# Mutations in an antibody Fv against the RQC P-site tRNA stabilizing factor

The target is the RQC P-site tRNA stabilizing factor from Acidobacteriota.

Target sequence: MRLDLFLKASRLVLRRTVAQAMCDAGRVKVNGAVARSARSVQIGDEIALQRGERVLAVRILKVPTLRQTSRQEASTLYEILRSVETADESVI

Starting Fv, with heavy (H:) and light (L:) chains each numbered sequentially: VH: EVQLVESGGGLVQPGGSLRLSCATSGYTSNDDEMHWMRQAPGKGLEWVAGIELETGEKSYADSVKGRFTISVDKSKNTLYLQMNSLRAEDTAVYYCARDEFNYGDGDLSTIDVWGQGTLVTVSS VL: DIQMTQSPSSLSASVGDRVTITCRASQDIIKVLNWYQQKPGKAPKLLIYYANKLESGVPSRFSGSGSGTDYTLTISSLQPEDFATYYCQQDYNWPLTFGAGTKVEIK

Predicted complex (target, then binder):
């Protein structure tokens, strides 16, 4: 599944347009590397998201087969590894 | 090529109702968003409402919340705006617009297609 | 809500002039910003999306730049068909919001 689709399906990002823009701005890393929106993701990948002053790092637990997911199902797609304020830190 | 055509505008009294339609010719993906925009005579552009086609999630400008309802009939490829409790300040040309999701690598979604507009006049 | 502050509100220019229009967002919108051209009685026409990407069929004299909160539309050499009103618009969050517009007039 494309990274931008996963970010939307998991509700880590609510609009796919914003998911694409975050990737283009270098605000999304997969396994420690800045990732393009079209990158394929799989179970076990680590995603780090920078949104303003916060970095959220998650591990993918499931990749959905349907693009549309319920709010409750969306939260089951990943586990949170860390959530930190990064006012003075670079993107993980 | 996608085209959007608005209809249903007209003259209406304050407190009245109208339903605007936006007929879509061509493809609309469930990844797209649809929006209503408006422009009062001699004024700038204002967003009125939006709907995400995949989820049906909707949002409204504060100025119309509780009075206007955005909806889509996917079987007819038609976007609607139900406008109730109309006021003089709702007088405007109303546009529908598509925020197209682009599938190309490195391409970004954008609001690329606008209709020609339909005039709504709210006057006694 | 994200406010878009556009300036100037109007300008007068001659054919061949370089024109610069600015737009400031009340928060970081990570370049999720469109520029439109509108002529009287017509729907807006997309010129620039994602702050700096030129829409297909738009002349290369149009360009966009900026990041964060500050964005600019530039017309490198104004043509007679470019006399219009220009709007910026953020597509980062709902409600979508527009700048107040810049009317470009013949000097």
């Amino acid at each position: 599944m494309r990274l931008d689709l996963f970010l939307k399906a998991s509700r880590l990002v609510l609009r796919r347009t914003v998911a694409q823009a975050m990737c283009d701005a270098g605000r999304v890393k997969v396994n420690g590397a800045v990732a393009r929106s079209a990158r394929s993701v799989q179970i076990g990948d680590e995603i780090a998201l920078q949104r303003g002053e916060r970095v959220l790092a998650v591990r993918i637990l499931k990749v959905p087969t349907l693009r549309q997911t319920s709010r409750q199902e969306a939260s089951t797609l990943y586990e949170i590894l860390r959530s930190v304020e990064t006012a003075d830190e670079s993107v993980i | 090529e996608v085209q959007l055509v608005e209809s249903g505008g007209g003259l209406v009294q304050p407190g009245g109702s109208l339903r605007l339609s936006c007929a879509t010719s061509g493809y609309t993906s469930n990844d797209d968003e649809m929006h209503w925009m408006r422009q009062a005579p001699g004024k700038g552009l204002e967003w009125v409402a939006g709907i995400e086609l995949e989820t049906g999630e909707k949002s409204y400008a504060d100025s119309v919340k509780g009075r206007f309802t955005i909806s889509v009939d996917k079987s007819k490829n038609t976007l609607y705006l139900q406008m109730n409790s109309l006021r003089a300040e709702d007088t405007a040309v109303y546009y529908c617009a598509r925020d197209e999701f682009n599938y190309g690598d490195g391409d970004l979604s954008t609001i690329d297609v606008w209709g020609q507009g339909t005039l709504v006049t709210v006057s006694s | 809500d994200i406010q878009m502050t556009q300036s100037p509100s109007s300008l007068s220019a001659s054919v061949g002039d370089r024109v610069t229009i600015t737009c400031r967002a009340s928060q970081d919108i990570i370049k999720v910003l469109n520029w439109y051209q509108q002529k009287p009685g017509k729907a807006p026409k997309l010129l620039i999306y994602y702050a700096n990407k030129l829409e297909s069929g738009v002349p290369s004299r149009f360009s966009g730049s900026g990041s964060g909160t500050d964005y600019t539309l530039t017309i490198s050499s104004l043509q007679p068909e470019d006399f219009a009103t220009y709007y910026c618009q953020q597509d980062y969050n709902w409600p979508l919001t527009f700048g107040a517009g810049t009317k470009v007039e013949i000097k």

All structures and changes in binding described here are computed predictions, not measurements.

(1) Grafting L:Val32Leu onto the starting design is predicted to improve its grip on the target. In CDR-L1, valine only grazes target Thr17 and Ala21, whereas leucine rests against Val18 and Ala21 on the same helix. The longer side chain probably reaches a nonpolar surface that valine leaves partly uncovered. This variant becomes the current lead.

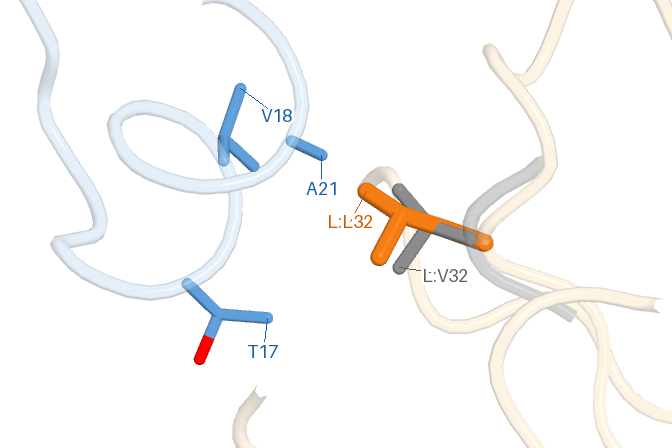
L:Val32Leu, with the old side chain in gray, the new one in orange, and target Thr17, Val18 and Ala21 in blue. The close-ups each come from a single predicted structure, whose polar contacts are dashed; some don't hold up in repeat predictions, and the text doesn't count them.

(2) Predicted binding with H:Phe101Asp + H:Tyr103Asp holds. In CDR-H3, H:Phe101 lies against target Arg16 and Gln20, and H:Tyr103 makes a backbone hydrogen bond to target Arg2. Both aspartates instead form salt bridges with Arg16, and H:Asp103 also reaches target Arg67, while H:Ser109 loses its contacts with target Thr17 and Gln20. The new charge pairs appear only to repay what is lost, and the lead is unchanged.

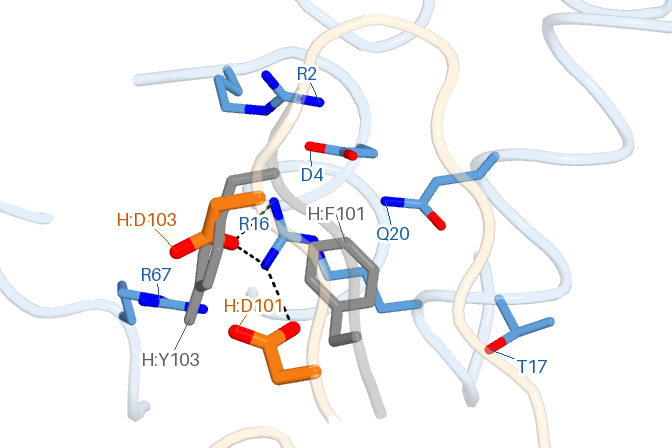
H:Phe101Asp + H:Tyr103Asp with target Arg2, Arg16, Gln20 and Arg67.

(3) The predicted effect of H:Phe101Gly + L:Leu32Phe is that binding gets much weaker. The complex cannot be modelled reliably, so no new contacts are available to explain the loss. Glycine removes the ring that covers target Arg16 and Gln20 and may loosen CDR-H3, while phenylalanine may be too bulky beside target Val18 and Ala21. Either or both could be responsible, and neither is kept.

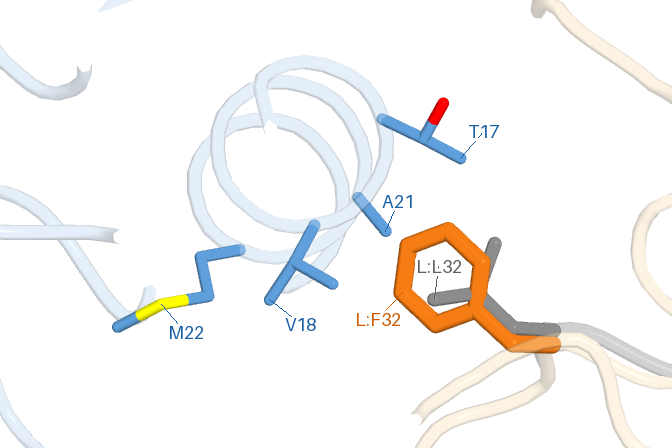
L:Leu32Phe laid onto the earlier design's pose, with target Thr17, Val18, Ala21 and Met22.

(4) Introduced into the current lead, H:Asp99Asn + H:Phe101Asn produces no net change in computed binding. In CDR-H3, H:Asn99 gives up the salt bridge with target Arg15 for a hydrogen bond to Thr17. H:Asn101 still touches target Arg16 and now hydrogen-bonds to Gln20. Elsewhere, H:Glu54 pairs with target Lys8 and H:Tyr103 bonds to Arg16, but H:Asp31 loses its bridges to target Arg16 and Arg67. These exchanges seem to cancel, and the pair is dropped.

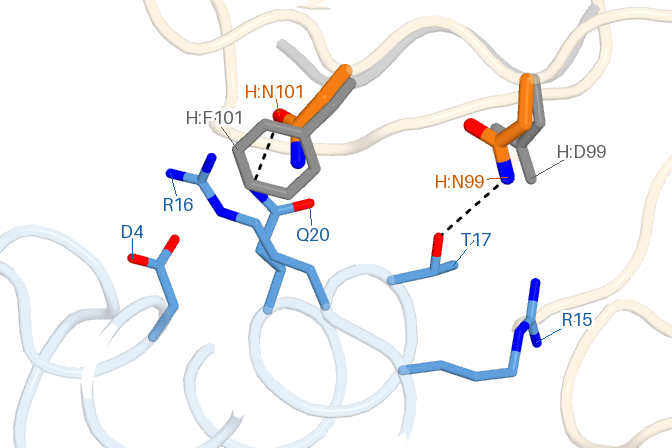
H:Asp99Asn + H:Phe101Asn with target Arg15, Arg16, Thr17 and Gln20.

(5) The prediction for H:Glu52Asp is an improvement. This CDR-H2 residue forms a salt bridge with target Lys8 both before and after mutation. With aspartate, nearby H:Glu54 also pairs with Lys8, although H:Ser109 loses a hydrogen bond to target Gln20. The shorter acid may let two carboxylates fit better around one lysine, but the second bridge also appears in variant 4 without a net gain. The mutation joins the lead.

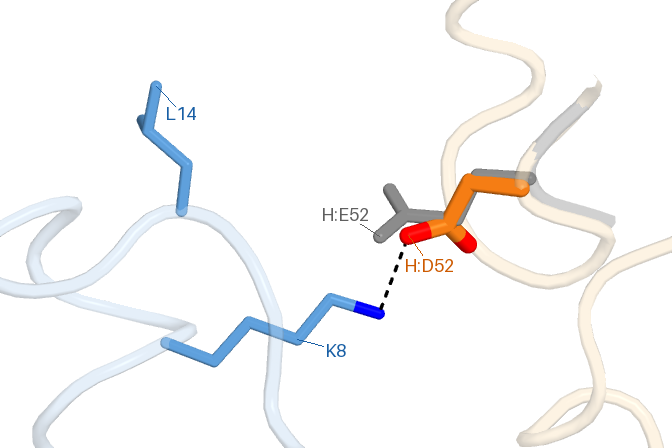
H:Glu52Asp with target Lys8 and Leu14.

(6) Grafting H:Phe101Tyr + H:Tyr103Thr onto the current lead leaves its modelled grip about the same. H:Tyr101 retains the ring's packing, extends it to target Thr17, and adds hydrogen bonds to target Asp4 and Arg16. H:Thr103 keeps the backbone bond to target Arg2 but no longer leans on Arg16. H:Asp107 and H:Ser109 gain bonds to target Gln20, while H:Glu57 loses a bridge to target Arg11. The added hydrogen bonds bring no net benefit, perhaps because they replace bonds to water, and the lead stands.

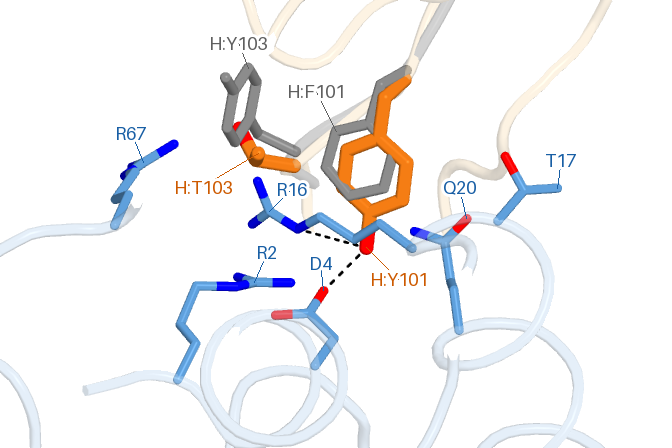
H:Phe101Tyr + H:Tyr103Thr with target Arg2, Asp4, Arg16, Thr17 and Gln20.

(7) Binding with H:Asp99Thr + H:Tyr103Arg is expected to hold. Threonine forfeits the bridge to target Arg15 and only brushes Thr17. Arginine loses the tyrosine's contacts with target Arg2 and Arg16 and finds no stable partner on this basic surface. H:Asp105 also releases target Arg36, and H:Ser109 leaves Thr17. A new bridge from H:Asp107 to Arg2 and backbone bonds to target Gln20 may compensate. Neither mutation is carried forward.

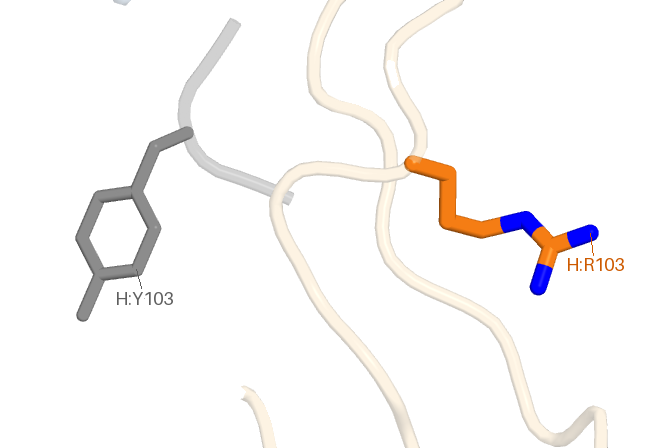
H:Tyr103Arg, with the old binder laid onto the new pose and no target residue close enough to draw.

(8) The likely effect of H:Asp107Ser is that modelled binding gets neither stronger nor weaker. Both side chains at this CDR-H3 position make only glancing contact with target Gln20. The aspartate has no salt bridge in the lead, which may be why its charge is dispensable. The lead is unchanged.

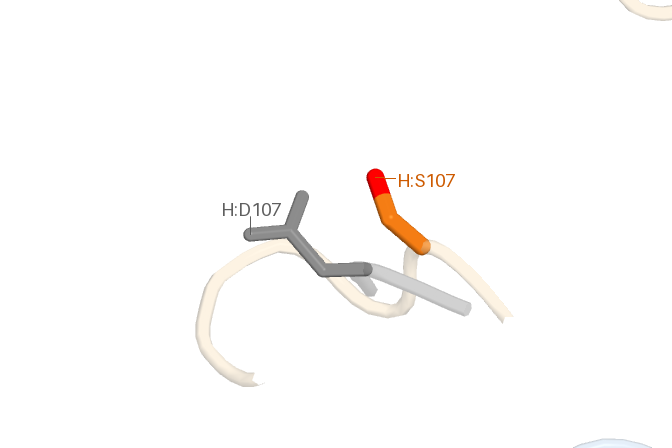
H:Asp107Ser, with no target residue close enough to draw.

(9) Introduced into the current lead, H:Glu54Asp + L:Ile30Glu produces a large loss in predicted binding. In the lead, H:Glu54 of CDR-H2 bridges target Lys8 and Arg67, and L:Ile30 of CDR-L1 covers target Ala21 and Met22. The variant yields no trustworthy pose. Placing a carboxylate against that nonpolar patch is plausibly costly, but this variant cannot separate that effect from the shortening of H:Glu54. It is discarded.

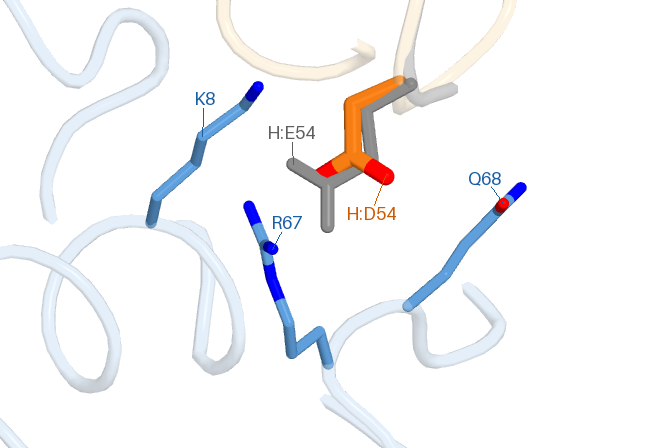
H:Glu54Asp laid onto the earlier design's pose, with target Lys8, Arg67 and Gln68.

(10) The prediction for H:Asn102Thr is a neutral change. This CDR-H3 position loses its backbone hydrogen bond to target Gln20 and makes no lasting contact, and H:Leu108 also leaves Gln20. H:Asp107 takes over contact with Gln20 and pairs with target Arg2, again suggesting that the loop can redistribute its contacts. The mutation is not kept.

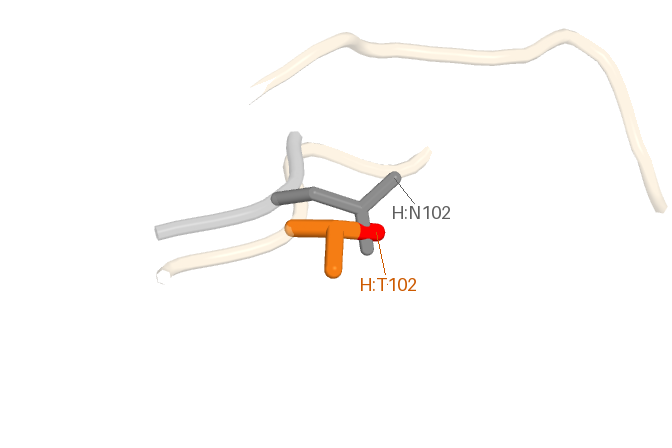
H:Asn102Thr, with no target residue near enough to show.

(11) Grafting H:Asp99Asn alone onto the current lead leaves its predicted grip essentially unchanged. As in variant 4, a hydrogen bond to target Thr17 replaces the bridge to Arg15, and H:Asp31 loses its bridges. L:Leu32 gains contact with Thr17. The charge may be expendable because H:Glu33 and L:Asp91 also pair with Arg15. The lead retains aspartate.

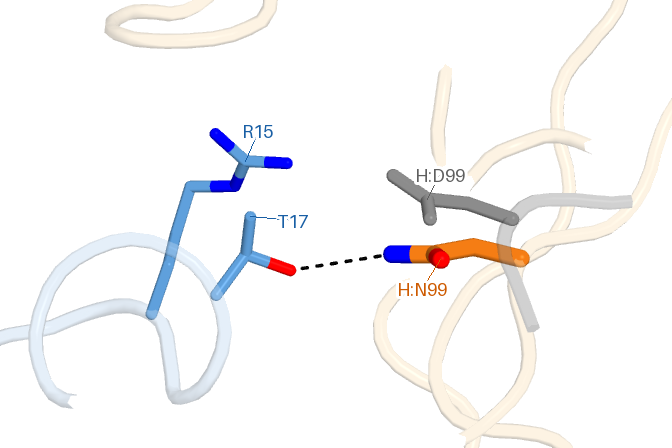
H:Asp99Asn with target Arg15 and Thr17.

(12) Computed binding with L:Leu32Val worsens. This reversal of variant 1 replaces close packing against target Val18 and Ala21 with marginal contact at Thr17 and Ala21. The result supports, in a second background, the inference that leucine's reach matters. Leucine stays.

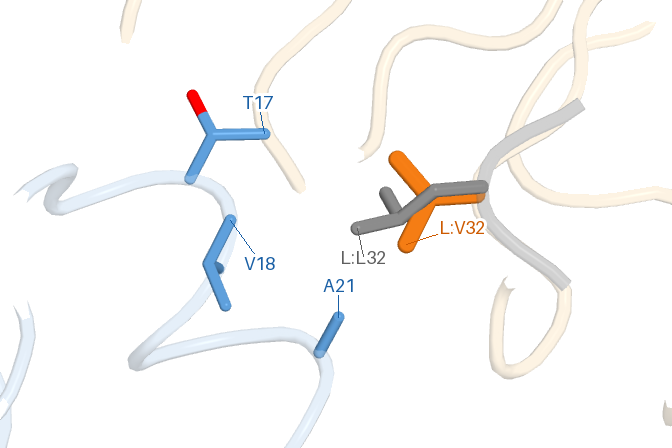
L:Leu32Val with target Thr17, Val18 and Ala21.

(13) The expected effect of H:Phe101Met is that binding gets neither stronger nor weaker. Methionine still lies along target Arg16 but gives up Gln20, while L:Leu32 picks up target Thr17. Every tolerated replacement of H:Phe101 keeps some contact with Arg16, which may matter more than an aromatic ring. The lead is unchanged.

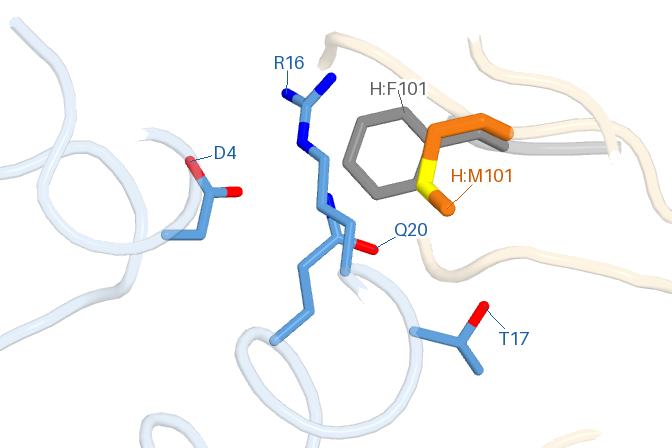
H:Phe101Met with target Asp4, Arg16, Thr17 and Gln20.

(14) Introduced into the current lead, H:Glu54Asp + H:Leu108His produces a gain in predicted binding. H:Asp54 keeps the bridge to target Lys8 and trades Arg67 for a backbone hydrogen bond to Gln68. In CDR-H3, leucine rests on target Gln20, whereas histidine packs against and hydrogen-bonds to target Asp24, taking over from L:Tyr50. H:Phe101 also gains contact with target Thr17. Histidine can donate a hydrogen bond and so suits an acidic partner, but neither mutation can be credited alone. Both join the lead. Since H:Asp54 is acceptable here, L:Ile30Glu is the likelier cause of the loss in variant 9.

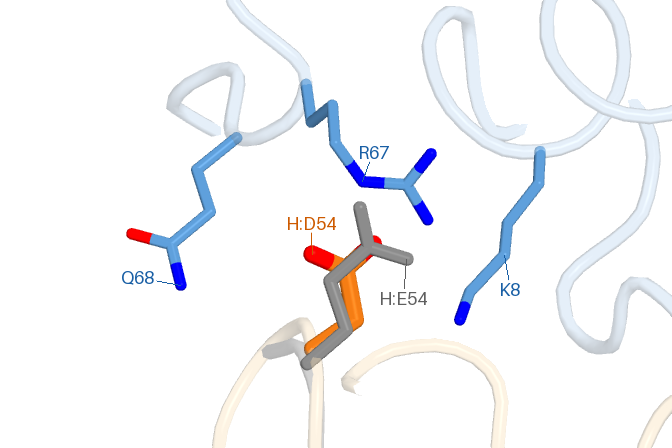
H:Glu54Asp with target Lys8, Arg67 and Gln68.

(15) The prediction for H:Thr55Asp is a neutral change. In CDR-H2, threonine scarcely reaches target Lys8, whereas aspartate forms a salt bridge with it. H:Tyr103 gains a hydrogen bond to target Arg16, and H:Asp105 loses packing against target Arg36. Lys8 already pairs with H:Asp52 and H:Asp54, so another acid probably adds little. The mutation is not kept.

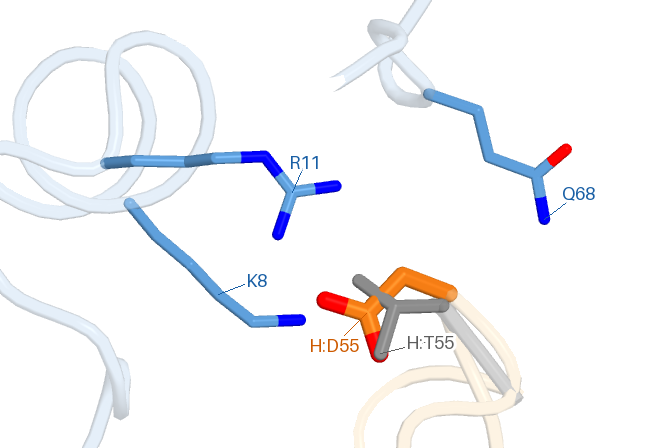
H:Thr55Asp with target Lys8, Arg11 and Gln68.

The best design is variant 14, which carries L:Val32Leu + H:Glu52Asp + H:Glu54Asp + H:Leu108His. It is predicted to bind far better than the starting design, and its interface is modelled with moderate confidence.

Final sequence: VH: EVQLVESGGGLVQPGGSLRLSCATSGYTSNDDEMHWMRQAPGKGLEWVAGIDLDTGEKSYADSVKGRFTISVDKSKNTLYLQMNSLRAEDTAVYYCARDEFNYGDGDHSTIDVWGQGTLVTVSS VL: DIQMTQSPSSLSASVGDRVTITCRASQDIIKLLNWYQQKPGKAPKLLIYYANKLESGVPSRFSGSGSGTDYTLTISSLQPEDFATYYCQQDYNWPLTFGAGTKVEIK

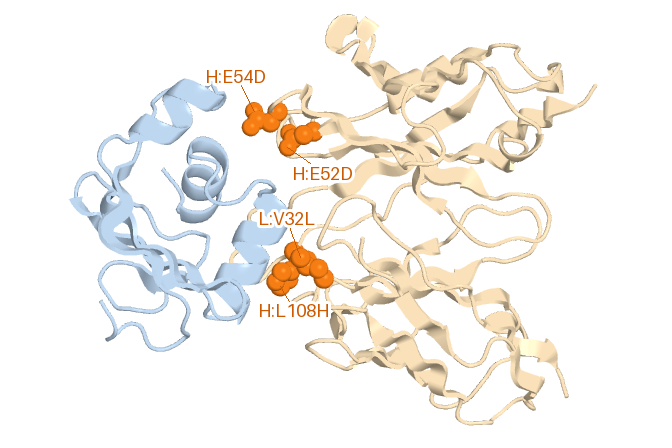
The final complex, with the target in pale blue, the binder in pale orange, and side chains that differ from the start as orange spheres.

The predictions favor a binder that covers the target's small nonpolar patch and meets the surrounding basic residues with acids. On the patch formed by target Val18, Ala21 and Met22, they favor the aliphatic side chains of L:Ile30 and L:Leu32. At target Lys8, they favor the shorter acid H:Asp52. H:Asp54 is favored in combination with H:His108, a hydrogen-bonding partner for target Asp24. The final model also relies on H:Glu33, L:Asp91, L:Tyr92 and L:Trp94 around target Arg15, H:Asp31 at Arg16 and Arg67, L:Asp28 at Arg27, and H:Asp105 at Arg36, although no variant mutates these positions.

H:Asp99, H:Phe101, H:Asn102, H:Tyr103 and H:Asp107 each accept substitutions without predicted gain, and extra salt bridges or hydrogen bonds are not enough on their own. The predictions argue against shortening L:Leu32. Less certainly, because the evidence comes from paired mutations, they also argue against an acid in place of L:Ile30, phenylalanine in place of L:Leu32, and glycine in place of H:Phe101.